# Designing a minibinder against a Prevotellaceae DUF7723 domain-containing protein

Target sequence: MKEEEIKAVAEKAMMIVCGYAFSQTEEGFIRVVYLHSPYHALVMTSEGEVTETNMDDIEISIVQKYWKRNKKLMEQAYA

Starting binder sequence: SERLRELRRRFAELVRQLSTDPGNRREIIRQLIDLGDEAQREFGDDVQIVYVGRRWIFIVNGRELTAAN

In silico complex, binder last:
Amino acid sequence: MKEEEIKAVAEKAMMIVCGYAFSQTEEGFIRVVYLHSPYHALVMTSEGEVTETNMDDIEISIVQKYWKRNKKLMEQAYA
Amino acid sequence: SERLRELRRRFAELVRQLSTDPGNRREIIRQLIDLGDEAQREFGDDVQIVYVGRRWIFIVNGRELTAAN
């Protein structure tokens, strides 16, 4: 994982869970990048509906679980 | 849970370093991510290290532990 990539992701991420960095796009979608293998990426709605991804179904399920579990915490942190 | 206390201690030290050593922020963040992976391996979903709201938090069984410890 390259140093500049980690810094850039951390500066833009609204949440990081178990190596998955969640950030908001300008269009209001959630982009998720796996920091240990940044070729793994996903875009979803704020409700967790996936619109684009190169992740497999297992990884998608993990990302959706982390989003759903931590969404309340994220809402409290940014309220 | 001596192991859990050790993870929490290492977490607290890294968070402190974000303030005291800002020139090393990238490496400290990498170590926080790695520590979260370690917690997941040992305790599963019961222990999480989460960056949210511009801060790092330590969660045990769904409850944030304060930095007062």
């Amino acid at each position: 994982m390259k140093e500049e990539e980690i810094k850039a992701v951390a500066e833009k991420a609204m949440m990081i869970v178990c190596g998955y960095a969640f950030s908001q796009t300008e269009e209001g979608f959630i982009r998720v990048v796996y920091l240990h293998s940044p070729y793994h990426a996903l875009v979803m709605t704020s409700e967790g509906e996936v619109t684009e991804t190169n992740m497999d179904d297992i990884e998608i399920s993990i990302v959706q679980k982390y989003w759903k579990r931590n969404k309340k915490l994220m809402e409290q942190a940014y309220a | 849970s001596e192991r859990l206390r050790e993870l929490r201690r290492r977490f607290a030290e890294l968070v402190r370093q974000l303030s005291t050593d800002p020139g090393n922020r990238r490496e400290i963040i990498r170590q926080l991510i790695d520590l979260g992976d370690e917690a997941q391996r040992e305790f599963g979903d019961d222990v999480q290290i989460v960056y949210v709201g511009r801060r790092w938090i330590f969660i045990v069984n769904g409850r944030e532990l304060t930095a007062a410890n």

All structures and binding outcomes here are computational predictions, and none has been measured in the laboratory.

## Strand 1 and its surroundings

Is Y51L, in the binder's first strand, tolerated without loss of affinity?

Prediction: No, affinity is lost, so Y51 stays. Like tyrosine, leucine rests against target M15 and I16 and pairs its backbone with that of I16. Binder G53 even adds a backbone hydrogen bond with target M14. The aromatic ring is gone, but the contacts do not explain the loss.

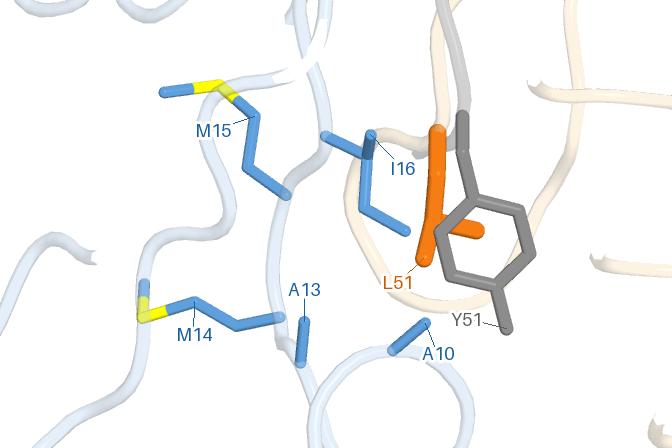
Close-up of Y51L, with the old side chain in gray, the new one in orange, and target residues including M14, M15 and I16 in blue. Dashes in these pictures mark polar contacts in a single prediction; the text goes by what most predictions agree on, which may be fewer bonds.

Is the G53M variant a poorer binder than the best design so far?

Prediction: Yes, a poorer binder, and it is set aside. Binder G53, in the loop after strand 1, hydrogen-bonds through its backbone to target Y78. Methionine gives up that bond and lies against target M74. Glycine allows close approaches and backbone angles that other residues do not, which this loop may need.

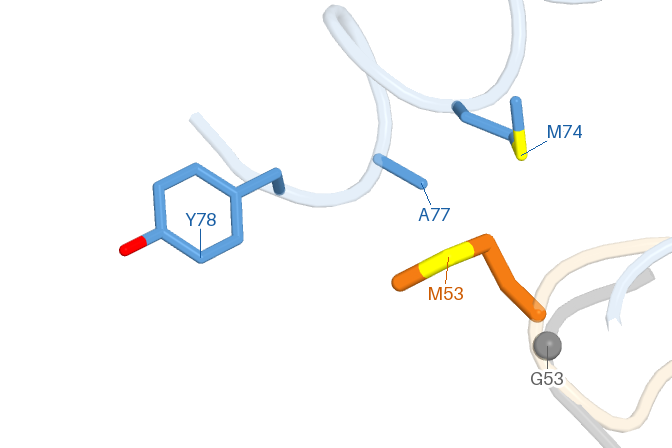
G53M beside target M74, A77 and Y78.

Q40M, in the binder's second helix: keep or toss?

Prediction: Toss; binding worsens. Glutamine and methionine both touch target C18, so the contacts offer no clear cause. The two are similar in length, and the polar amide may simply suit this spot better than a nonpolar thioether.

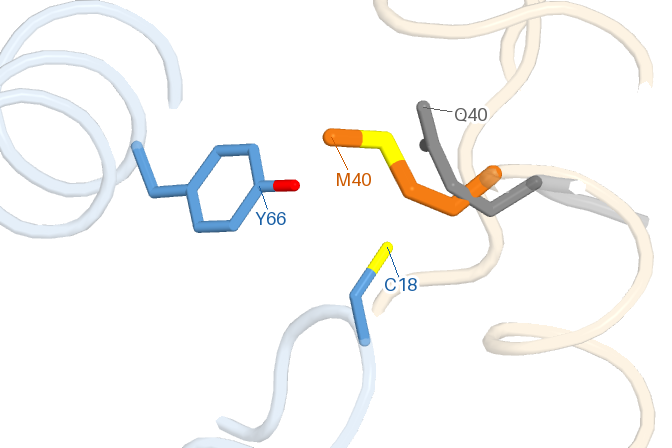
Q40M with target C18 and Y66.

What is the call on Y51S in strand 1: keep, cut, or indifferent?

Prediction: Indifferent; binding is flat, and Y51 remains. Serine loses the contact with target M15 but still touches target I16 and pairs with its backbone. Elsewhere, binder R26 gains a salt bridge with target E4, and binder G53 a backbone hydrogen bond with target M14. These additions may offset the missing ring.

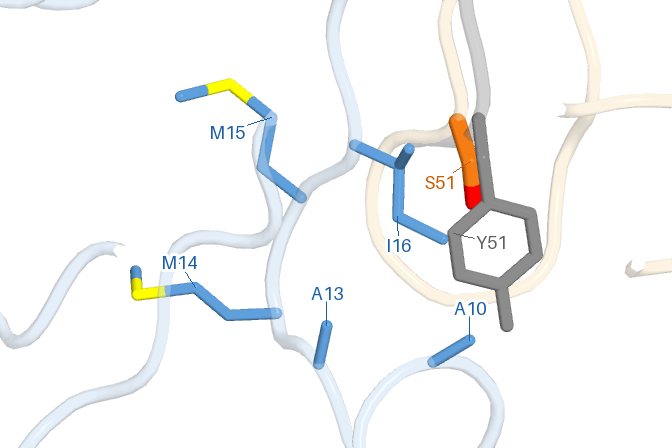
Y51S near target M14, M15 and I16.

Could Y51R give the binder a tighter hold on the target?

Prediction: No, a looser hold, so it is dropped. Arginine preserves the packing and backbone pairing with target I16 and hydrogen-bonds to the backbone of target A10, E11 and A13. Binder G53 again bonds with target M14, but position 51 no longer touches target M15. The new bonds may not repay the cost of pulling a charged group away from water.

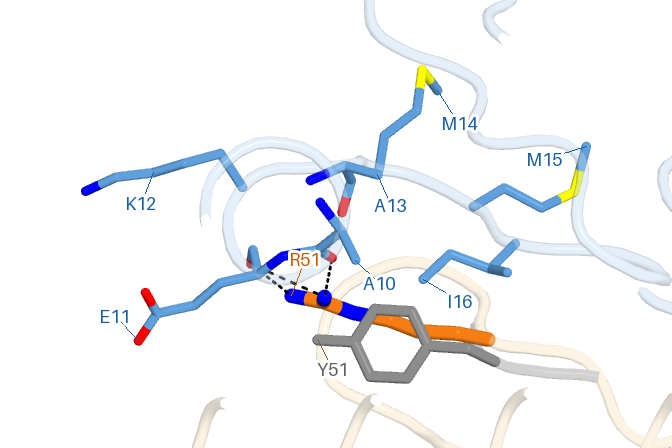
Y51R alongside the target stretch from A10 to I16.

Does the binder tolerate D45Y, in the loop before strand 1, without losing affinity?

Prediction: Yes, with affinity about unchanged, and D45 is retained. Aspartate forms salt bridges with target K65 and R69. Tyrosine instead lies against target K65, Y66 and R69 and bonds to R69 through its own backbone, while binder Q48 gains a hydrogen bond to target N70. Trading charge pairing for these contacts appears to be an even exchange.

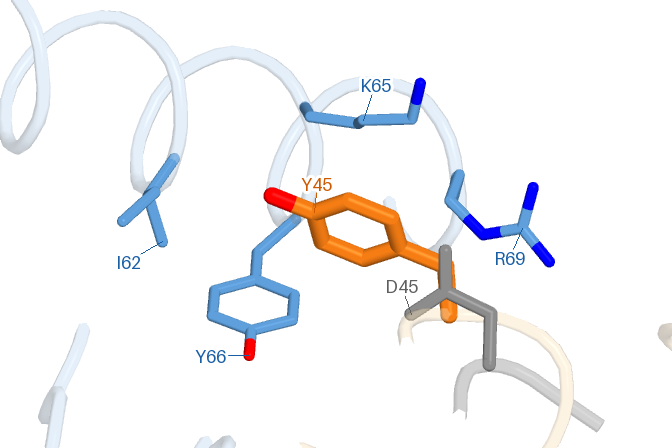
D45Y among target I62, K65, Y66 and R69.

Does G53F, in the loop after strand 1, make a poorer binder than the best design so far?

Prediction: Yes, a far poorer one, and G53 stays. The variant cannot be placed reliably on the target, so what replaces glycine's bond to target Y78 is unknown. Taken with G53M, the result suggests that this loop accommodates large side chains badly.

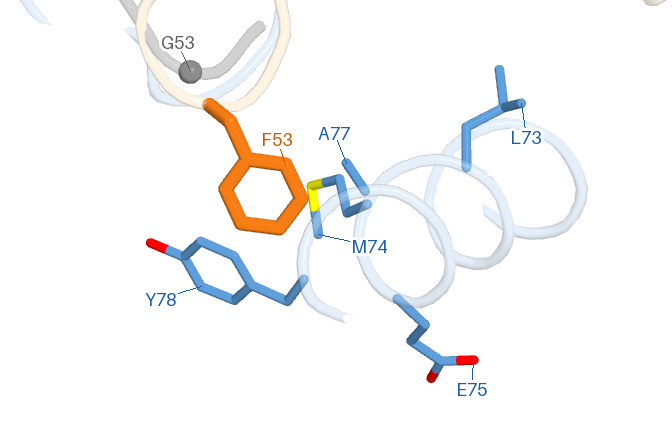
G53F with target L73, M74, A77 and Y78.

## Helix 2 and the face of strand 1

R26Y, in helix 2: keep or toss, as far as binding goes?

Prediction: Keep; binding improves, making this the best design so far. Arginine has no lasting contact with the target in the starting design. Tyrosine hydrogen-bonds to target E3 and rests on target K7 and A10. Its ring can cover the nonpolar parts of this target helix while its hydroxyl serves a polar partner, which plausibly gives the binder another anchor.

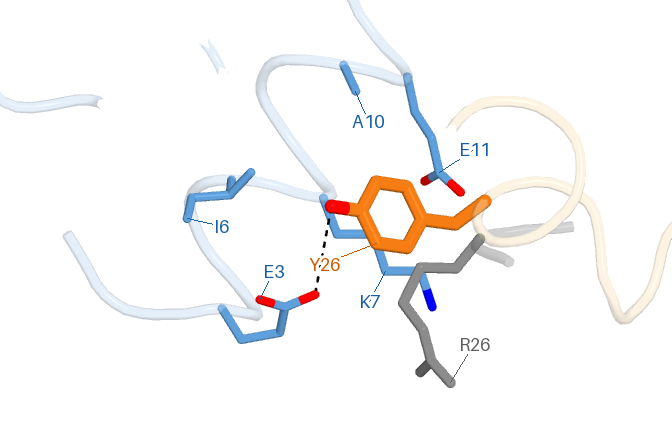
R26Y beside target E3, I6, K7, A10 and E11.

Keep, cut, or indifferent: where does I49H, in strand 1, fall?

Prediction: Cut; binding worsens greatly. Isoleucine only grazes target I16, yet with histidine no dependable bound arrangement emerges. So slight a contact does not explain the damage. Isoleucine favors strands and may support the binder's own fold in a way that the more polar histidine cannot.

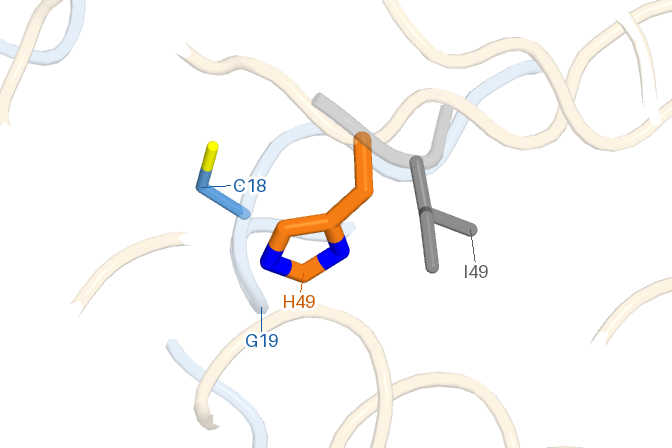
I49H with target C18 and G19.

Could V52A, further along strand 1, tighten the binder's hold?

Prediction: Yes, the hold is tighter, and V52A joins R26Y in the best design so far. Valine touches target M15, L73 and M74, whereas alanine reaches only M15 and L73. A smaller nonpolar side chain may let the strand settle more comfortably against this hydrophobic patch, even at the price of a contact.

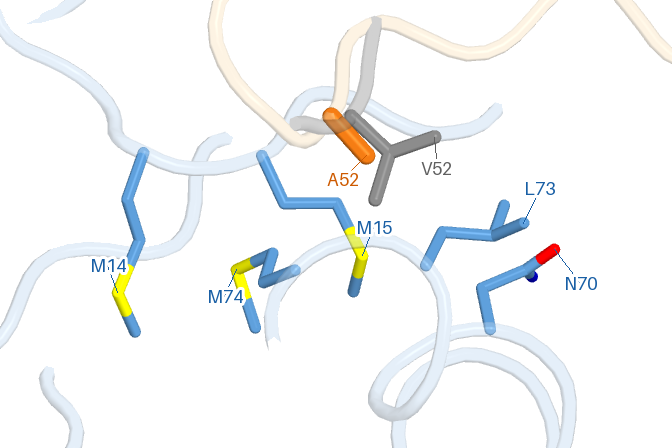
V52A among target M15, L73 and M74.

With R26Y and V52A in place, is Y51S tolerated without loss of affinity?

Prediction: No, this time affinity falls, and Y51 is kept. Tyrosine now touches target M14, M15 and I16, while serine holds only the packing and backbone pairing with I16. Binder G53 gains a backbone bond with target M14, but binder A52 loses target M15 and binder I57 loses target L73. A substitution that is neutral in one design can be costly in another, here perhaps because neighboring contacts have come to depend on the ring.

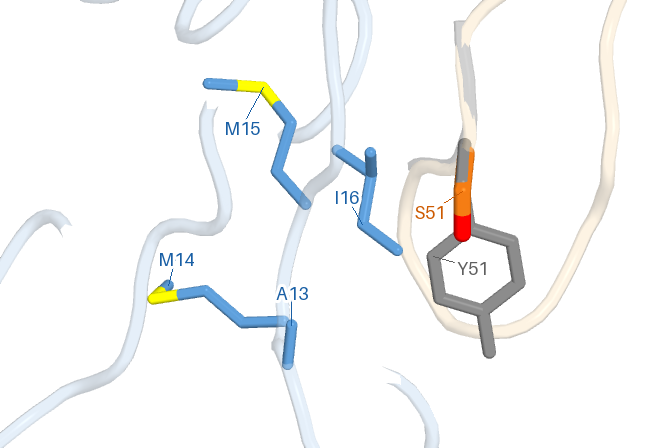
Y51S with target A13, M14, M15 and I16.

Is the Q48F variant, altered in strand 1, a poorer binder than the best design so far?

Prediction: No, a roughly equivalent binder, so Q48 stays. Glutamine only skims target V17, C18, Y66 and N70, while phenylalanine sits against target V17, R69 and N70. Binder I29 and V50 pick up contacts with target A10 and M15, respectively, and the backbone of binder Y26 bonds to target E11. Why these additions bring no predicted benefit is unclear.

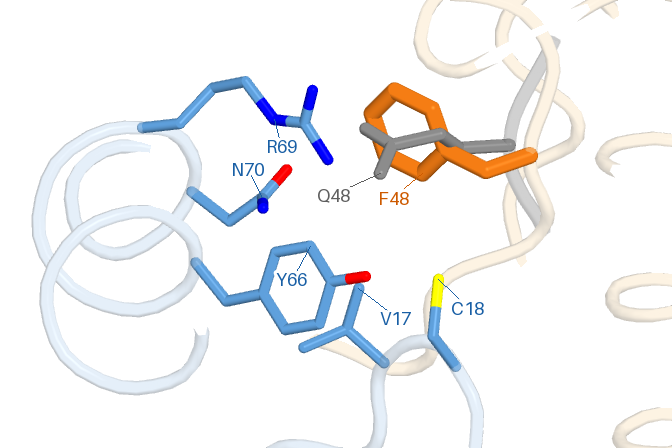
Q48F near target V17, C18, Y66, R69 and N70.

Should R25Y, in helix 2, be kept or tossed?

Prediction: Tossed; binding worsens. Arginine makes only glancing contact with target E11, and tyrosine packs against it. A ring may be a poorer neighbor for glutamate than a positive charge, which attracts it even at a distance. The exchange that helps at binder position 26 does not transfer next door.

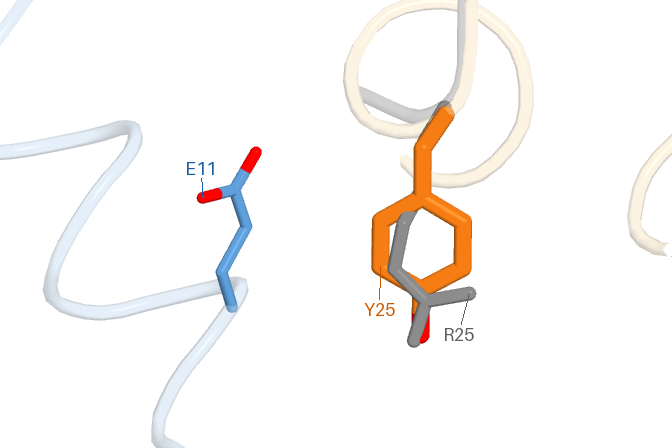
R25Y beside target E11.

What is the verdict on D37I, later in helix 2: keep, cut, or indifferent?

Prediction: Keep; binding improves, and the best design so far now carries R26Y, D37I and V52A. Aspartate's hydrogen bond to target H36 gives way to isoleucine lying against target C18 and G19. Binder R30 gains a hydrogen bond to the backbone of target L35, while binder Y26 loses touch with target A10. The surface at C18 and G19 offers no countercharge, so a hydrophobic side chain probably covers it more favorably than a carboxylate.

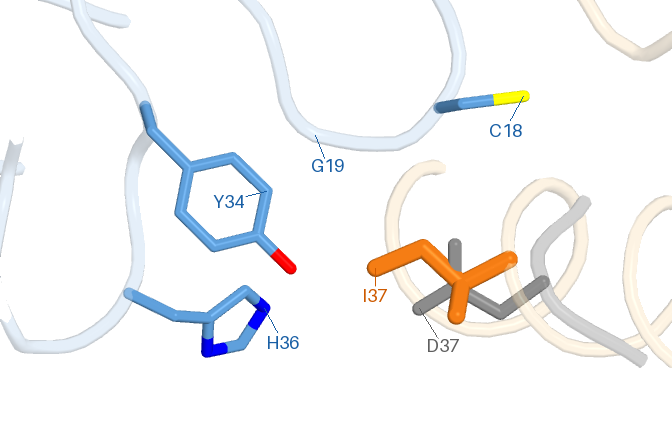
D37I with target C18, G19, Y34 and H36.

## The two strands and the loop between them

Could Y51K, in strand 1, strengthen the binder's grip on the target?

Prediction: No, the grip loosens, and tyrosine stays. Lysine maintains the packing and backbone pairing with target I16 and bonds to the backbone of target A13, but gives up packing against target M14 and M15. Binder V50 gains contact with target M15, and binder G53 a backbone bond with target M14. Meanwhile, binder A52 loses target M15 and L73, and binder R30 its bond to target L35. As with arginine, new polar bonds seem a poor substitute for the ring.

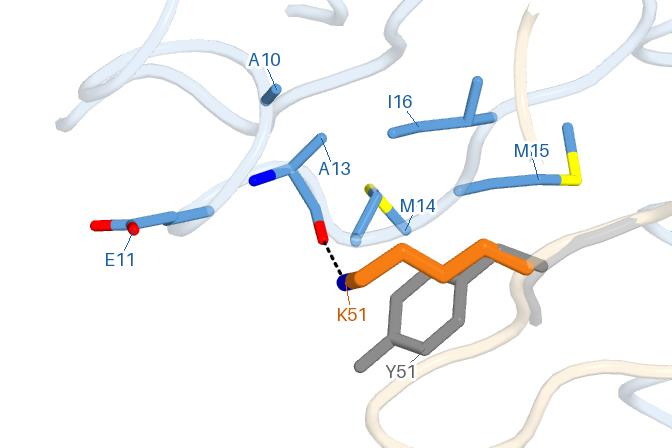
Y51K near target A13, M14, M15 and I16.

Can the binder take A52V, restoring its original valine, without loss of affinity?

Prediction: No, affinity drops, so A52 remains. Alanine touches target M15 and L73, while valine touches target L73 and M74. Helix 2 also changes partners: binder Y26 and I29 meet target I6, and binder I33 meets target L35, but the hydrogen bonds from binder Y26 to target E3 and binder R30 to target L35 disappear. Binder V50 also loses target N70. The extra bulk may shift how the whole binder sits, which agrees with the earlier preference for alanine.

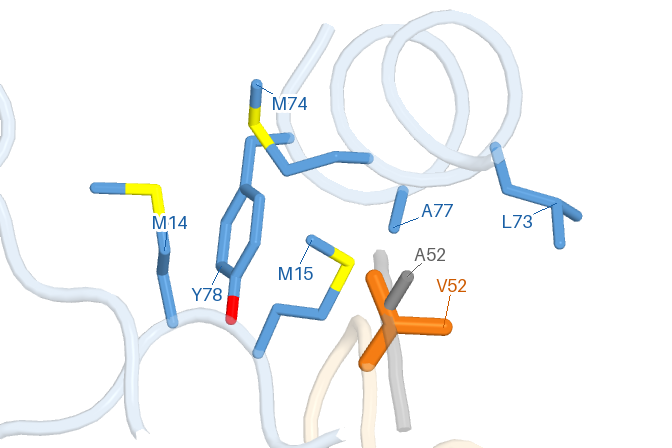
A52V among target M15, L73, M74 and Y78.

Is the loop variant G53I a weaker binder than the best design so far?

Prediction: Yes, a far weaker binder, and it is discarded. In the best design so far, glycine lightly brushes target M14, L73, M74 and A77. With isoleucine, the binder docks differently and position 53 has no consistent target partner. Like methionine and phenylalanine, isoleucine may be too bulky for this site or too restrictive for the loop.

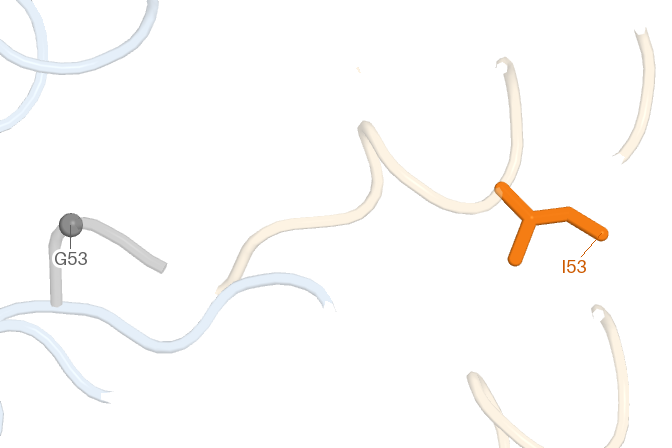
Close-up of G53I, with the previous binder overlaid on the variant's pose and no target residues drawn.

I59L, in the binder's second strand: keep or toss?

Prediction: Either; binding is essentially unaffected, and I59 is left in place. Both side chains sit at the fringe of the interface, just within reach of target N70 and L73. They share size and hydrophobicity, and their different branching appears to matter little here.

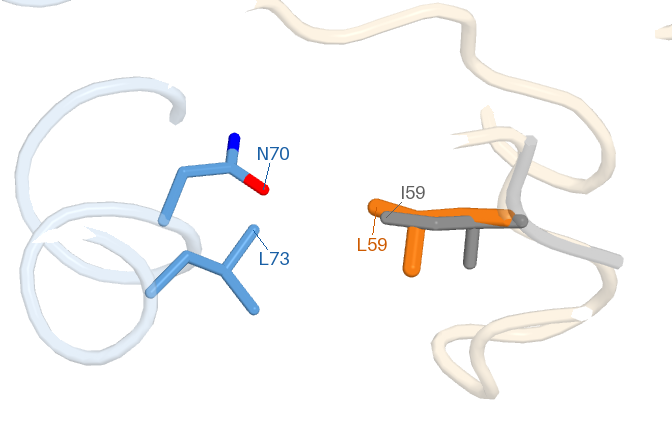
I59L with target N70 and L73.

## Helix 2 and the target's N-terminal helix

Is Y26Q one to keep, one to cut, or a matter of indifference?

Prediction: One to cut; binding worsens. Tyrosine hydrogen-bonds to target E3 and lies against target E3 and K7. Glutamine still touches K7 but bonds to target E11 instead, and binder R30 loses its bond to the backbone of target L35. A hydrogen bond to this target helix does not seem sufficient, which suggests that tyrosine's broad ring or its reach to E3 matters.

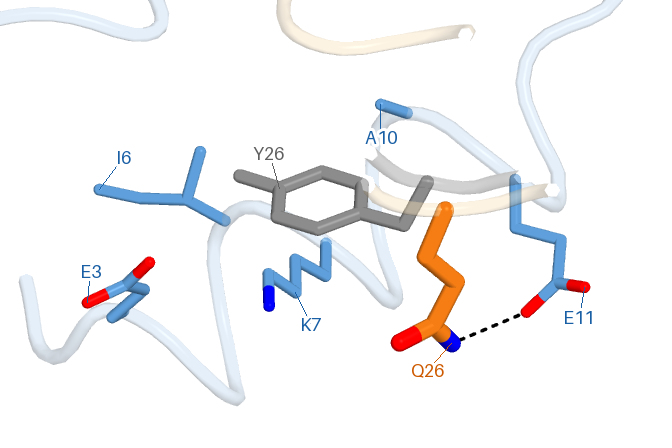
Y26Q beside target E3, K7 and E11.

## The whole interface

The best design overall carries R26Y, D37I and V52A. It is predicted to bind far better than the starting design, and its interface is modelled with confidence.

Final binder sequence: SERLRELRRRFAELVRQLSTDPGNRYEIIRQLIDLGIEAQREFGDDVQIVYAGRRWIFIVNGRELTAAN

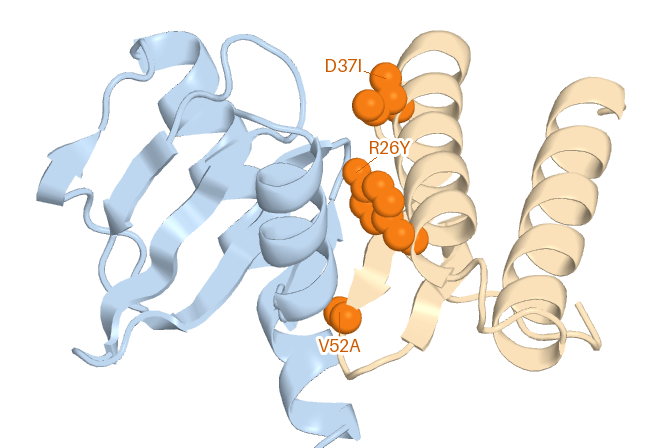
The whole final complex, with the target in pale blue, the binder in pale orange, and side chains that differ from the start as orange spheres.

What does this target want from a binder?

The predictions favor a strand that pairs with the backbone of target I16 and fits the surrounding hydrophobic surface without crowding it. At binder position 51 they favor tyrosine, which covers target M14, M15 and I16. Leucine, arginine and lysine do worse, and serine breaks even only in the starting design. Position 52 prefers alanine to valine against target M15 and L73, and position 53 prefers glycine to every replacement tried. Binder I33 and W56 also meet target I16, binder V50 meets target V17 and N70, and binder I57 meets target L73, though no variant tests these positions.

On helix 2, the predictions favor tyrosine at position 26 against target E3 and K7, hydrophobic isoleucine at 37 against target C18 and G19, and glutamine over methionine at 40. Binder positions 45, 48 and 59 each accept the one alternative tried, without a predicted gain.

Above all, the predictions argue against bulky side chains at binder position 53 and histidine in place of binder I49. They also disfavor positive charge at position 51 and replacing binder R25 with tyrosine beside target E11. Added contacts alone are a poor guide, since predicted binding seems to depend more on whether a side chain's size and chemistry suit its site.